Researcher: A protein surface is already well served by water, so a binder must repay every polar group it buries with a new partner or with good packing. How does that work out on this target, a class II aldolase/adducin N-terminal domain-containing protein?

The target sequence is: MDTSILELAWALSSFAICGEGNVSVRDDDSFWMKASGASLTKLGKSEMIACKMTGVPFDSLGLKPSIETGFHAWILREFEDINFVAHTHPTKTMQVLCSEQIYSFADHRLFPDQVVRNGAKSCVVPYAMPGKPLLEQIKKYVTIFVEEYQYFPKLILLENHGIITASSSHKECIASTMMCEKSAEIFIGSKVLGQTNFLTSEQVDEIDKCPSEKHRRKMYQ

The starting minibinder, 67 residues long, is: KKYISFRDFFRLVRKKFGIKSKLNYKGFFKAYKKLKEMGYDEMLEFLGLSEDDFDDDMKFDFEELFN

This is the structural model for those sequences.
Amino acid sequence: MDTSILELAWALSSFAICGEGNVSVRDDDSFWMKASGASLTKLGKSEMIACKMTGVPFDSLGLKPSIETGFHAWILREFEDINFVAHTHPTKTMQVLCSEQIYSFADHRLFPDQVVRNGAKSCVVPYAMPGKPLLEQIKKYVTIFVEEYQYFPKLILLENHGIITASSSHKECIASTMMCEKSAEIFIGSKVLGQTNFLTSEQVDEIDKCPSEKHRRKMYQ
Amino acid sequence: KKYISFRDFFRLVRKKFGIKSKLNYKGFFKAYKKLKEMGYDEMLEFLGLSEDDFDDDMKFDFEELFN
């Protein structure tokens, strides 16, 4: 098990309470998943479950996988360059996810580092009951996103629920999650000041394709 | 007695459909959809595979994925 998964959990623990949130890491043709009821705070190796790429555990040793294990398995199975998956409930982001502003937040960008860490656009998944219904919605909307844009979404917004960040490195998952929360707070604050002023599509595209920004992204992988 | 892994399976799919990069997810998902429409037995034949290429655990997993 790549122990960087524990650093990911600890860094993101403030975005989860009471055992909510979960993380996973690839281990060749299998993965390790946070057990149900375990906390991201001080997460330890003994609270991790080895799972098949179907999401079925090899041997639970009395631990139970989260009902959300299915979408971790699907991402890790279907996207070979993804090694880490994190799911959290950042509070300011949750304010956006519980509003019609989720689509504006996903389709627009406020500042250059938001483009660097969350991509040019984010994927929105409409609300579904946790478990199999949510898994099917995630499959559907992530597939549509990938077919349209030809890359895995750095940030997936689950309407009325939380977020998913997934990457080849744990540091990029941390950066994408923290940037999502920062940008949500700025977005909300901009509404208090009046009309939100977004970057133009041309400005976003220029940042997303900038060689110096691509180099800076690689330094955190 | 060499068994196929998920990684070996995805490489075979990419090879069979002329997909040169593992980062070409659009091409891969189109191919994967076609394989699912074939059904499990026809998919194996199309890829030149048999159930004996999978260990028992993966065999049940693949049957579930491609039922």

Modeller: The structures and changes in binding I describe are all computed, not measured. Each mutant alters the binder and is compared with the current lead, initially the starting design.

Researcher: Would you expect K26->L + F29->Y, both in helix 2, to help this binder engage the target?

Modeller: The starting design has no reliable placement on the target, so neither residue has known partners. The pair is predicted to hinder engagement. The mutant's placement is also uncertain, leaving no contacts to explain why.

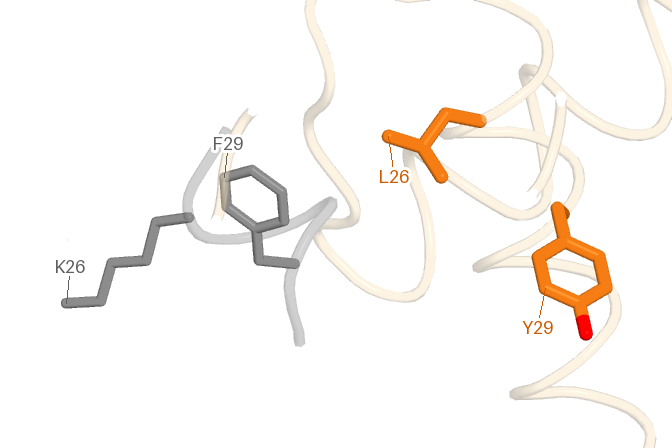
K26->L + F29->Y, with old side chains gray and new ones orange; target residues, blue in close-ups, are too distant to appear here. Here and below, any dashes link polar atoms that lie close in one sampled model; the description keeps to bonds found in a majority of the models.

Researcher: Would D57->N, in helix 4, be a stronger or a weaker candidate?

Modeller: D57 has no assignable contacts, and the mutant is predicted to be weaker. It loses a negative charge at nearly constant size, but without a dependable pose I cannot say why that matters.

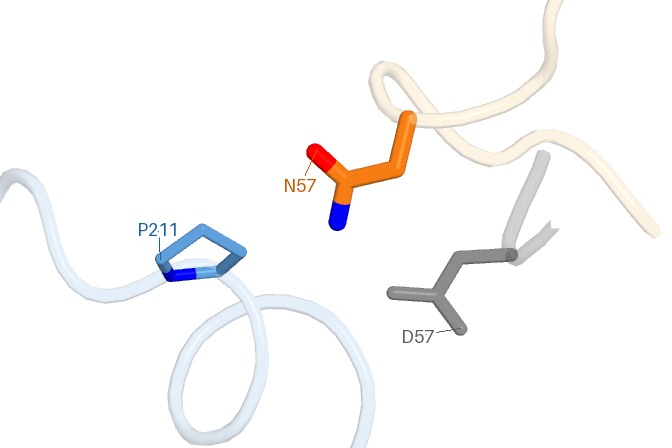
D57->N, with target residue P211.

Researcher: Would ordering R7->H + F29->G give me a better binder?

Modeller: These sit in helices 1 and 2, with partners unknown. No, expect a worse binder, still without a settled pose. Glycine can destabilize a helix, but the two effects cannot be separated.

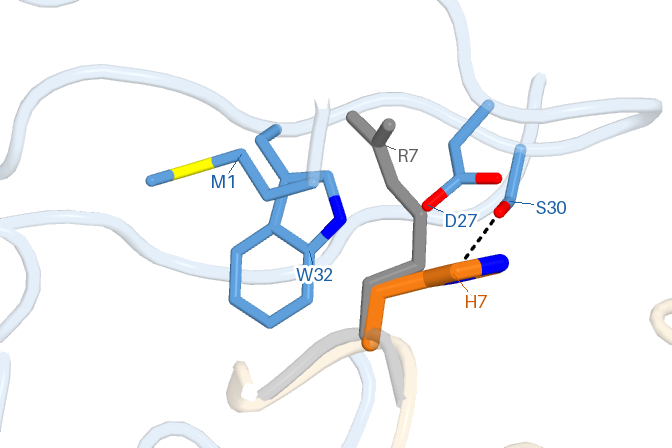
R7->H, with target residues M1, D27, S30 and W32.

Researcher: Should R7->V + Y25->F, in those same helices, help engagement?

Modeller: Neither old residue can be placed against the target, and the prediction is that the pair hinders engagement. A charge and a hydroxyl disappear together, and the complex remains too uncertain to blame either.

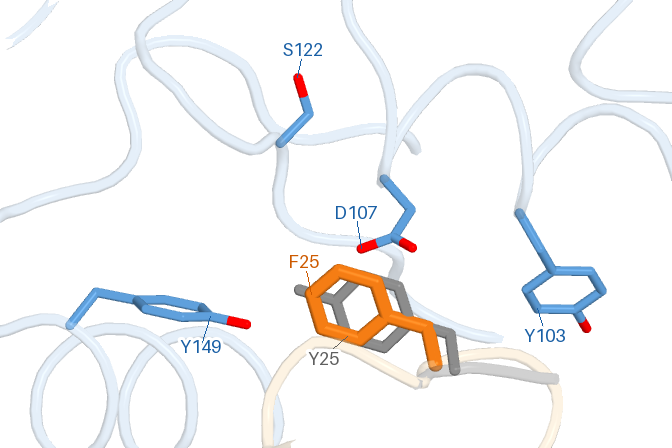
Y25->F, with target residues Y103, D107, S122 and Y149.

Researcher: Is N24->T a stronger or a weaker candidate?

Modeller: N24 is a loop residue with no established partner. The mutant is weaker, as modelled. Branched threonine may restrict the loop differently, though there are no trustworthy contacts to support an explanation.

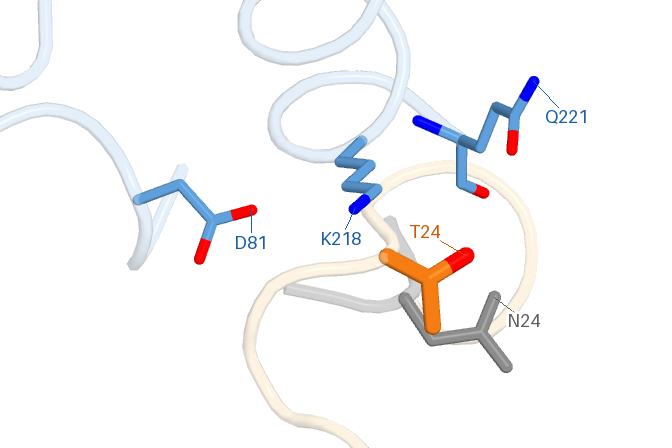
N24->T, with target residues D81, K218 and Q221.

Researcher: Would R7->L on its own give me a better binder?

Modeller: R7's contacts are still undefined, and I would expect a worse binder. Trading its charge for a hydrophobic side chain yields no reliable pose, so the cause stays open.

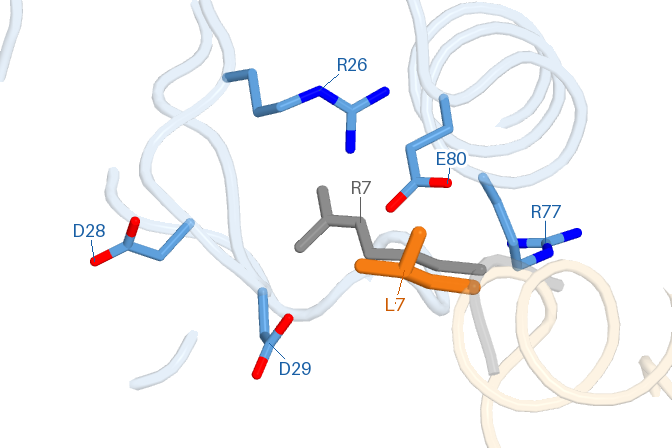
R7->L, with target residues R26, D28, D29, R77 and E80.

Researcher: Would you expect K26->R to help?

Modeller: K26 likewise has no defined partner. No, it is predicted to hinder engagement, even though the positive charge stays. The docking is too uncertain to show why, and the starting design remains the current lead.

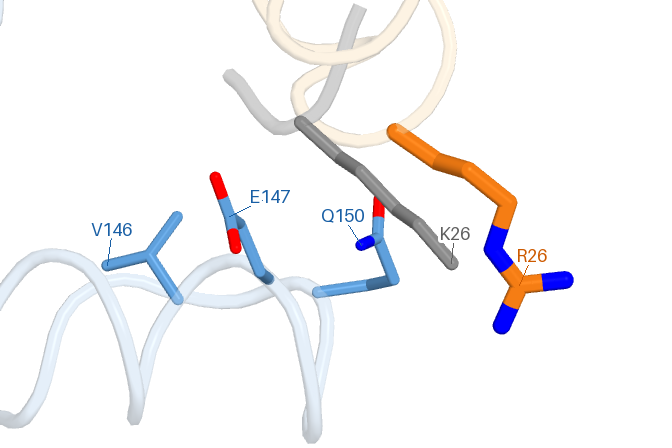
K26->R, with target residues V146, E147 and Q150.

Researcher: Would D61->Y, in helix 4, be stronger or weaker?

Modeller: D61 has no contacts I can assign. The mutant is predicted to be far stronger and becomes the current lead. The binder now takes a definite position, with Y61 lying against target R77 and hydrogen bonding to it. Tyrosine probably suits arginine because it offers both a broad ring to rest on and a polar hydroxyl.

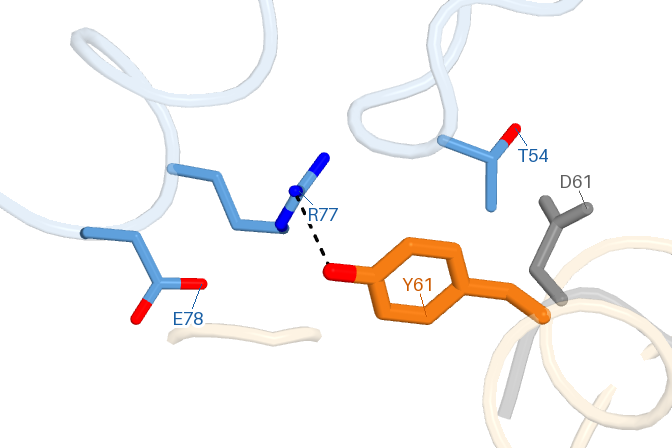
D61->Y, with target residues T54, R77 and E78.

Researcher: Would ordering R7->H + K26->Y improve on that?

Modeller: In the current lead, R7 forms salt bridges with target D28 and D29 and a hydrogen bond to the D28 backbone, though it lies near the target's positive R26. K26 rests against target E147 and Q150. No, expect a far worse binder. The defined pose is lost, perhaps because two positive charges facing acidic patches go at once.

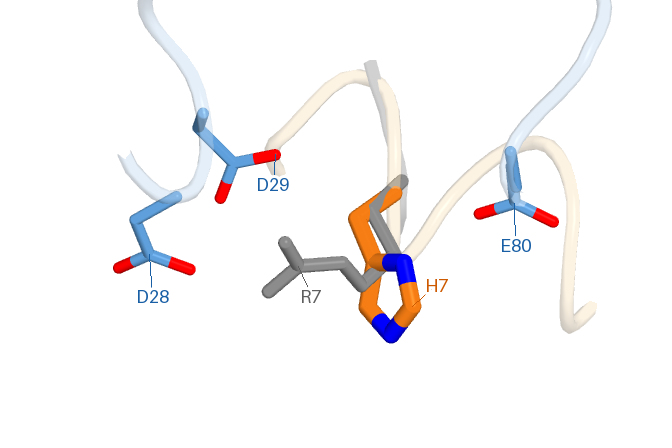
R7->H, with target residues D28, D29 and E80.

Researcher: Should K26->E help, replacing that lysine against target E147 and Q150?

Modeller: No, it is predicted to hinder engagement. E26 touches and hydrogen bonds to Q150 but leaves E147, and binder D55 loses its salt bridge to target K52. Repulsion from E147 is plausible, although arginine's poor showing in the starting design suggests charge is not everything here.

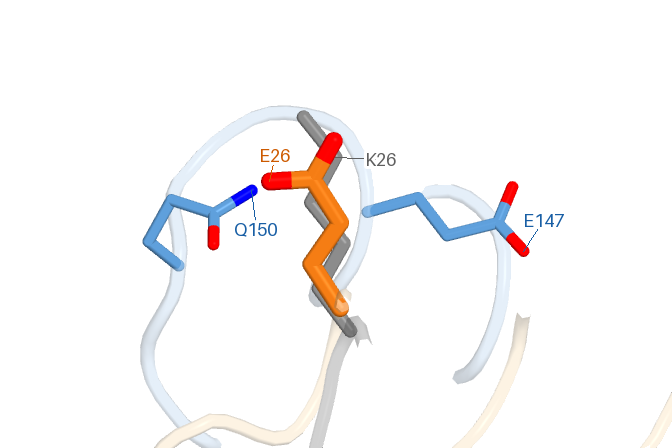
K26->E, with target residues E147 and Q150.

Researcher: Is K22->H + Y32->N a stronger or a weaker candidate?

Modeller: K22, in a loop, lies against target E80, while Y32 in helix 2 only grazes target E78. The pair is stronger in the prediction, and both mutations carry forward. H22 and N32 make much the same contacts as before. Elsewhere, binder R7 gains contact with target E80, and binder D57 gains packing and a hydrogen bond with target T54. Salt bridges from R7 to target D29, and from binder D55 and D57 to target K52, disappear. The benefit may come from this rearrangement, but neither mutation can claim it alone.

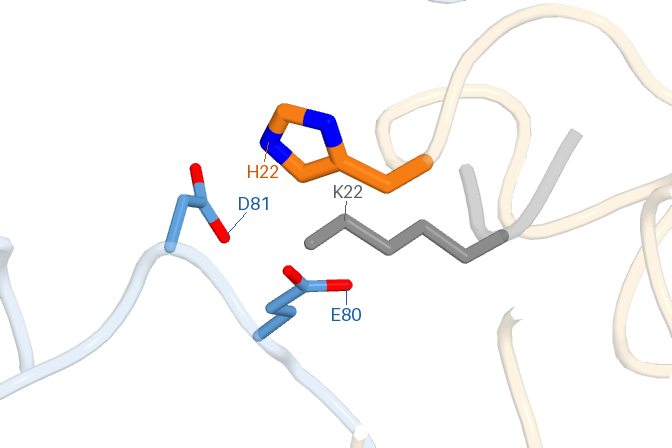
K22->H, with target residues E80 and D81.

Researcher: Would F6->V give me a better binder than I have now?

Modeller: F6, in helix 1, nestles against target M53 and R77. No, the computed result is far worse. Valine reaches R77 but not M53. The new R7 and D57 contacts with target E80 and T54 vanish, and D57 pairs with target K52 again. The large ring probably fills a space that helps seat the binder.

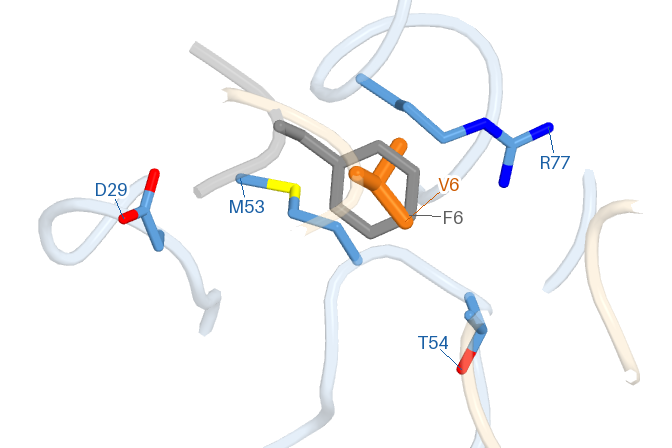
F6->V, with target residues D29, M53, T54 and R77.

Researcher: Would you expect F6->N + Y25->N to help engagement?

Modeller: F6 has those same partners, while Y25 contacts target F79 and V146 and hydrogen bonds to target D81. No, predicted engagement falls sharply, and no reliable pose remains. Small amides probably cannot replace the two rings' packing, though Y25's share is not isolated.

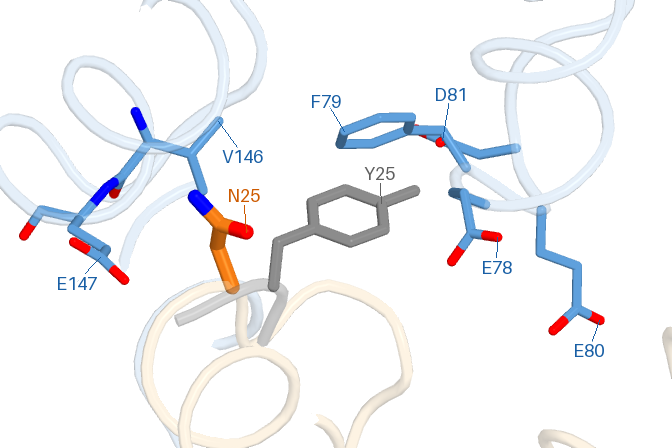
Y25->N, with target residues including F79, D81 and V146.

Researcher: Would F60->L be stronger or weaker?

Modeller: F60, in helix 4, leans on target T54. The mutant is predicted to be stronger and becomes the current lead. Leucine touches the same threonine, so the contacts do not explain the gain. A smaller hydrophobic side chain may simply fit more comfortably.

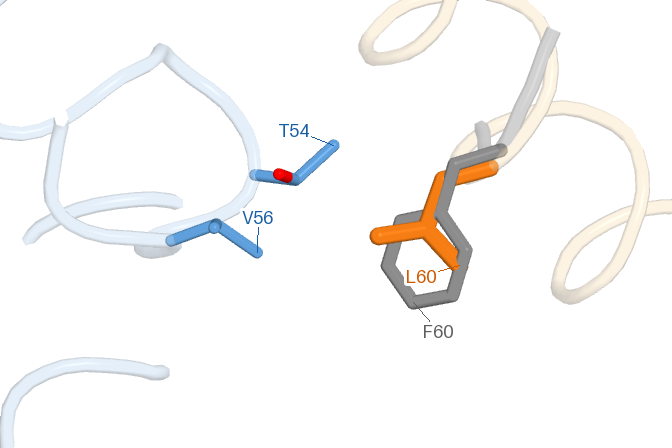
F60->L, with target residues T54 and V56.

Researcher: Would ordering S5->H + D57->N get me a better binder?

Modeller: S5, in a loop, touches target D29. D57 sits against target K52 and T54, hydrogen bonding to the T54 side chain and the backbone of M53 and T54. No, expect a far worse binder, with no dependable placement. Asparagine may accept those bonds less well than aspartate, and it also ranks lower alone in the starting design, but crowding by histidine could contribute.

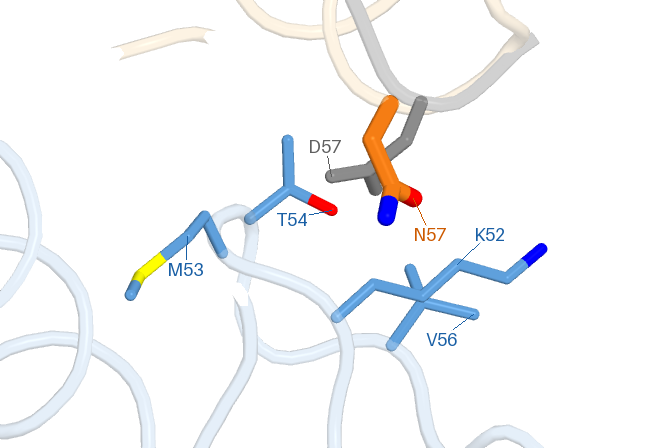
D57->N, with target residues K52, M53, T54 and V56.

Researcher: Should N32->K + L65->F help engagement?

Modeller: N32 only brushes target E78, and L65 in helix 4 has no consistent target contact. Yes, the pair is predicted to help, and both mutations carry forward. K32 forms a salt bridge with E78, while F65 still has no regular partner. The bridge is a plausible cause, though the mutations are not tested separately. Binder E64 also comes near target E136, a possible repulsion.

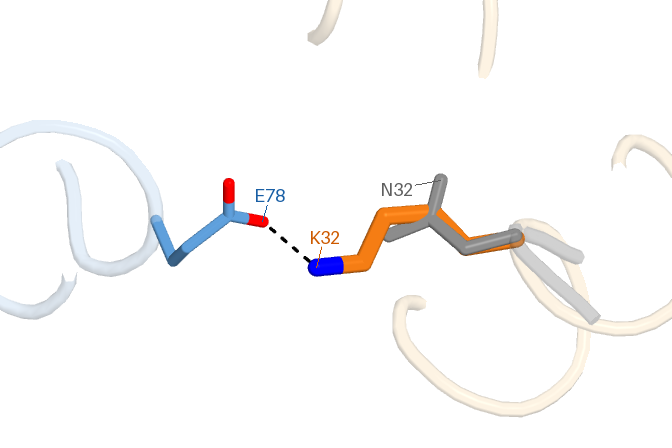
N32->K, with target residue E78.

Researcher: Is L60->E stronger or weaker, given that leucine rests on target T54?

Modeller: Weaker, by prediction, so leucine stays. E60 makes no lasting target contact. Binder F6 gains contact with T54 but loses its backbone hydrogen bond to target D29, R7 swaps its salt bridge with target E80 for bridges with D28 and D29, and D57 loses its bond to the target M53 backbone. Glutamate probably prefers water to the spot that leucine and phenylalanine both cover.

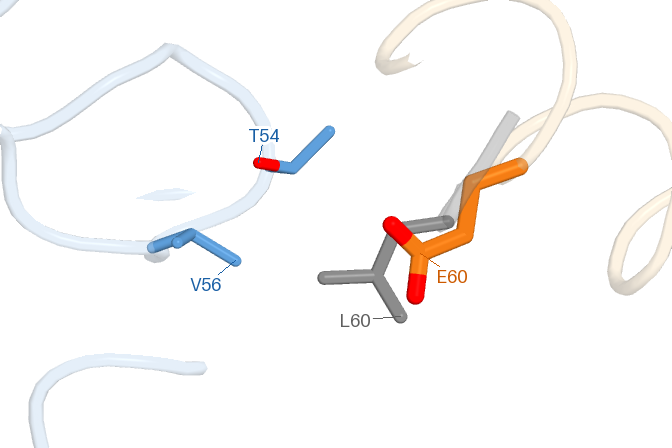
L60->E, with target residues T54 and V56.

Researcher: Which design comes out best overall?

Modeller: The one carrying K22->H + Y32->K + F60->L + D61->Y + L65->F relative to the start. Its predicted binding is far better than the starting design's, and its interface is modelled with confidence.

Its sequence is: KKYISFRDFFRLVRKKFGIKSHLNYKGFFKAKKKLKEMGYDEMLEFLGLSEDDFDDDMKLYFEEFFN

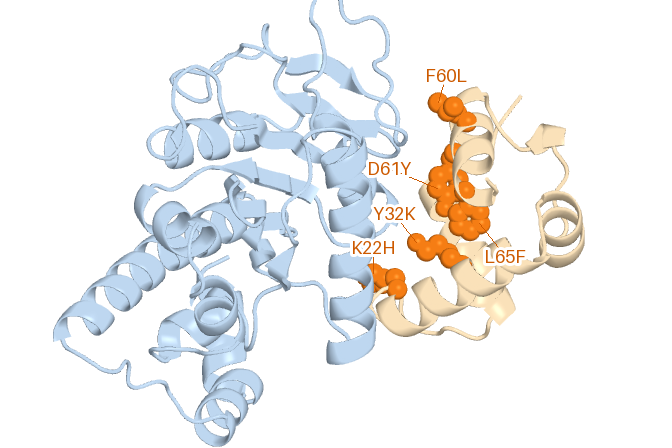
The whole final complex, with the target pale blue, the binder pale orange and side chains that differ from the start as orange spheres.

Researcher: So what does this target want from a binder?

Modeller: The predictions favor aromatic rings around target R77, supplied by binder F6, F10 and Y61, with single mutations supporting F6 and Y61 most clearly. At target T54, they favor leucine at binder position 60 beside a hydrogen-bonding aspartate at 57. Binder Y25 and F29 cover target F79, and lysine at 26 lies along target E147 and Q150.

They also favor positive side chains facing the acids, with binder R7, R11 and R14 at target E80 and K32 at target E78, though those bridges are not individually tested. They disfavor shrinking F6, putting glutamate at 26 or 60, and replacing R7, K26 or D57, even with a close relative such as arginine at 26 or asparagine at 57.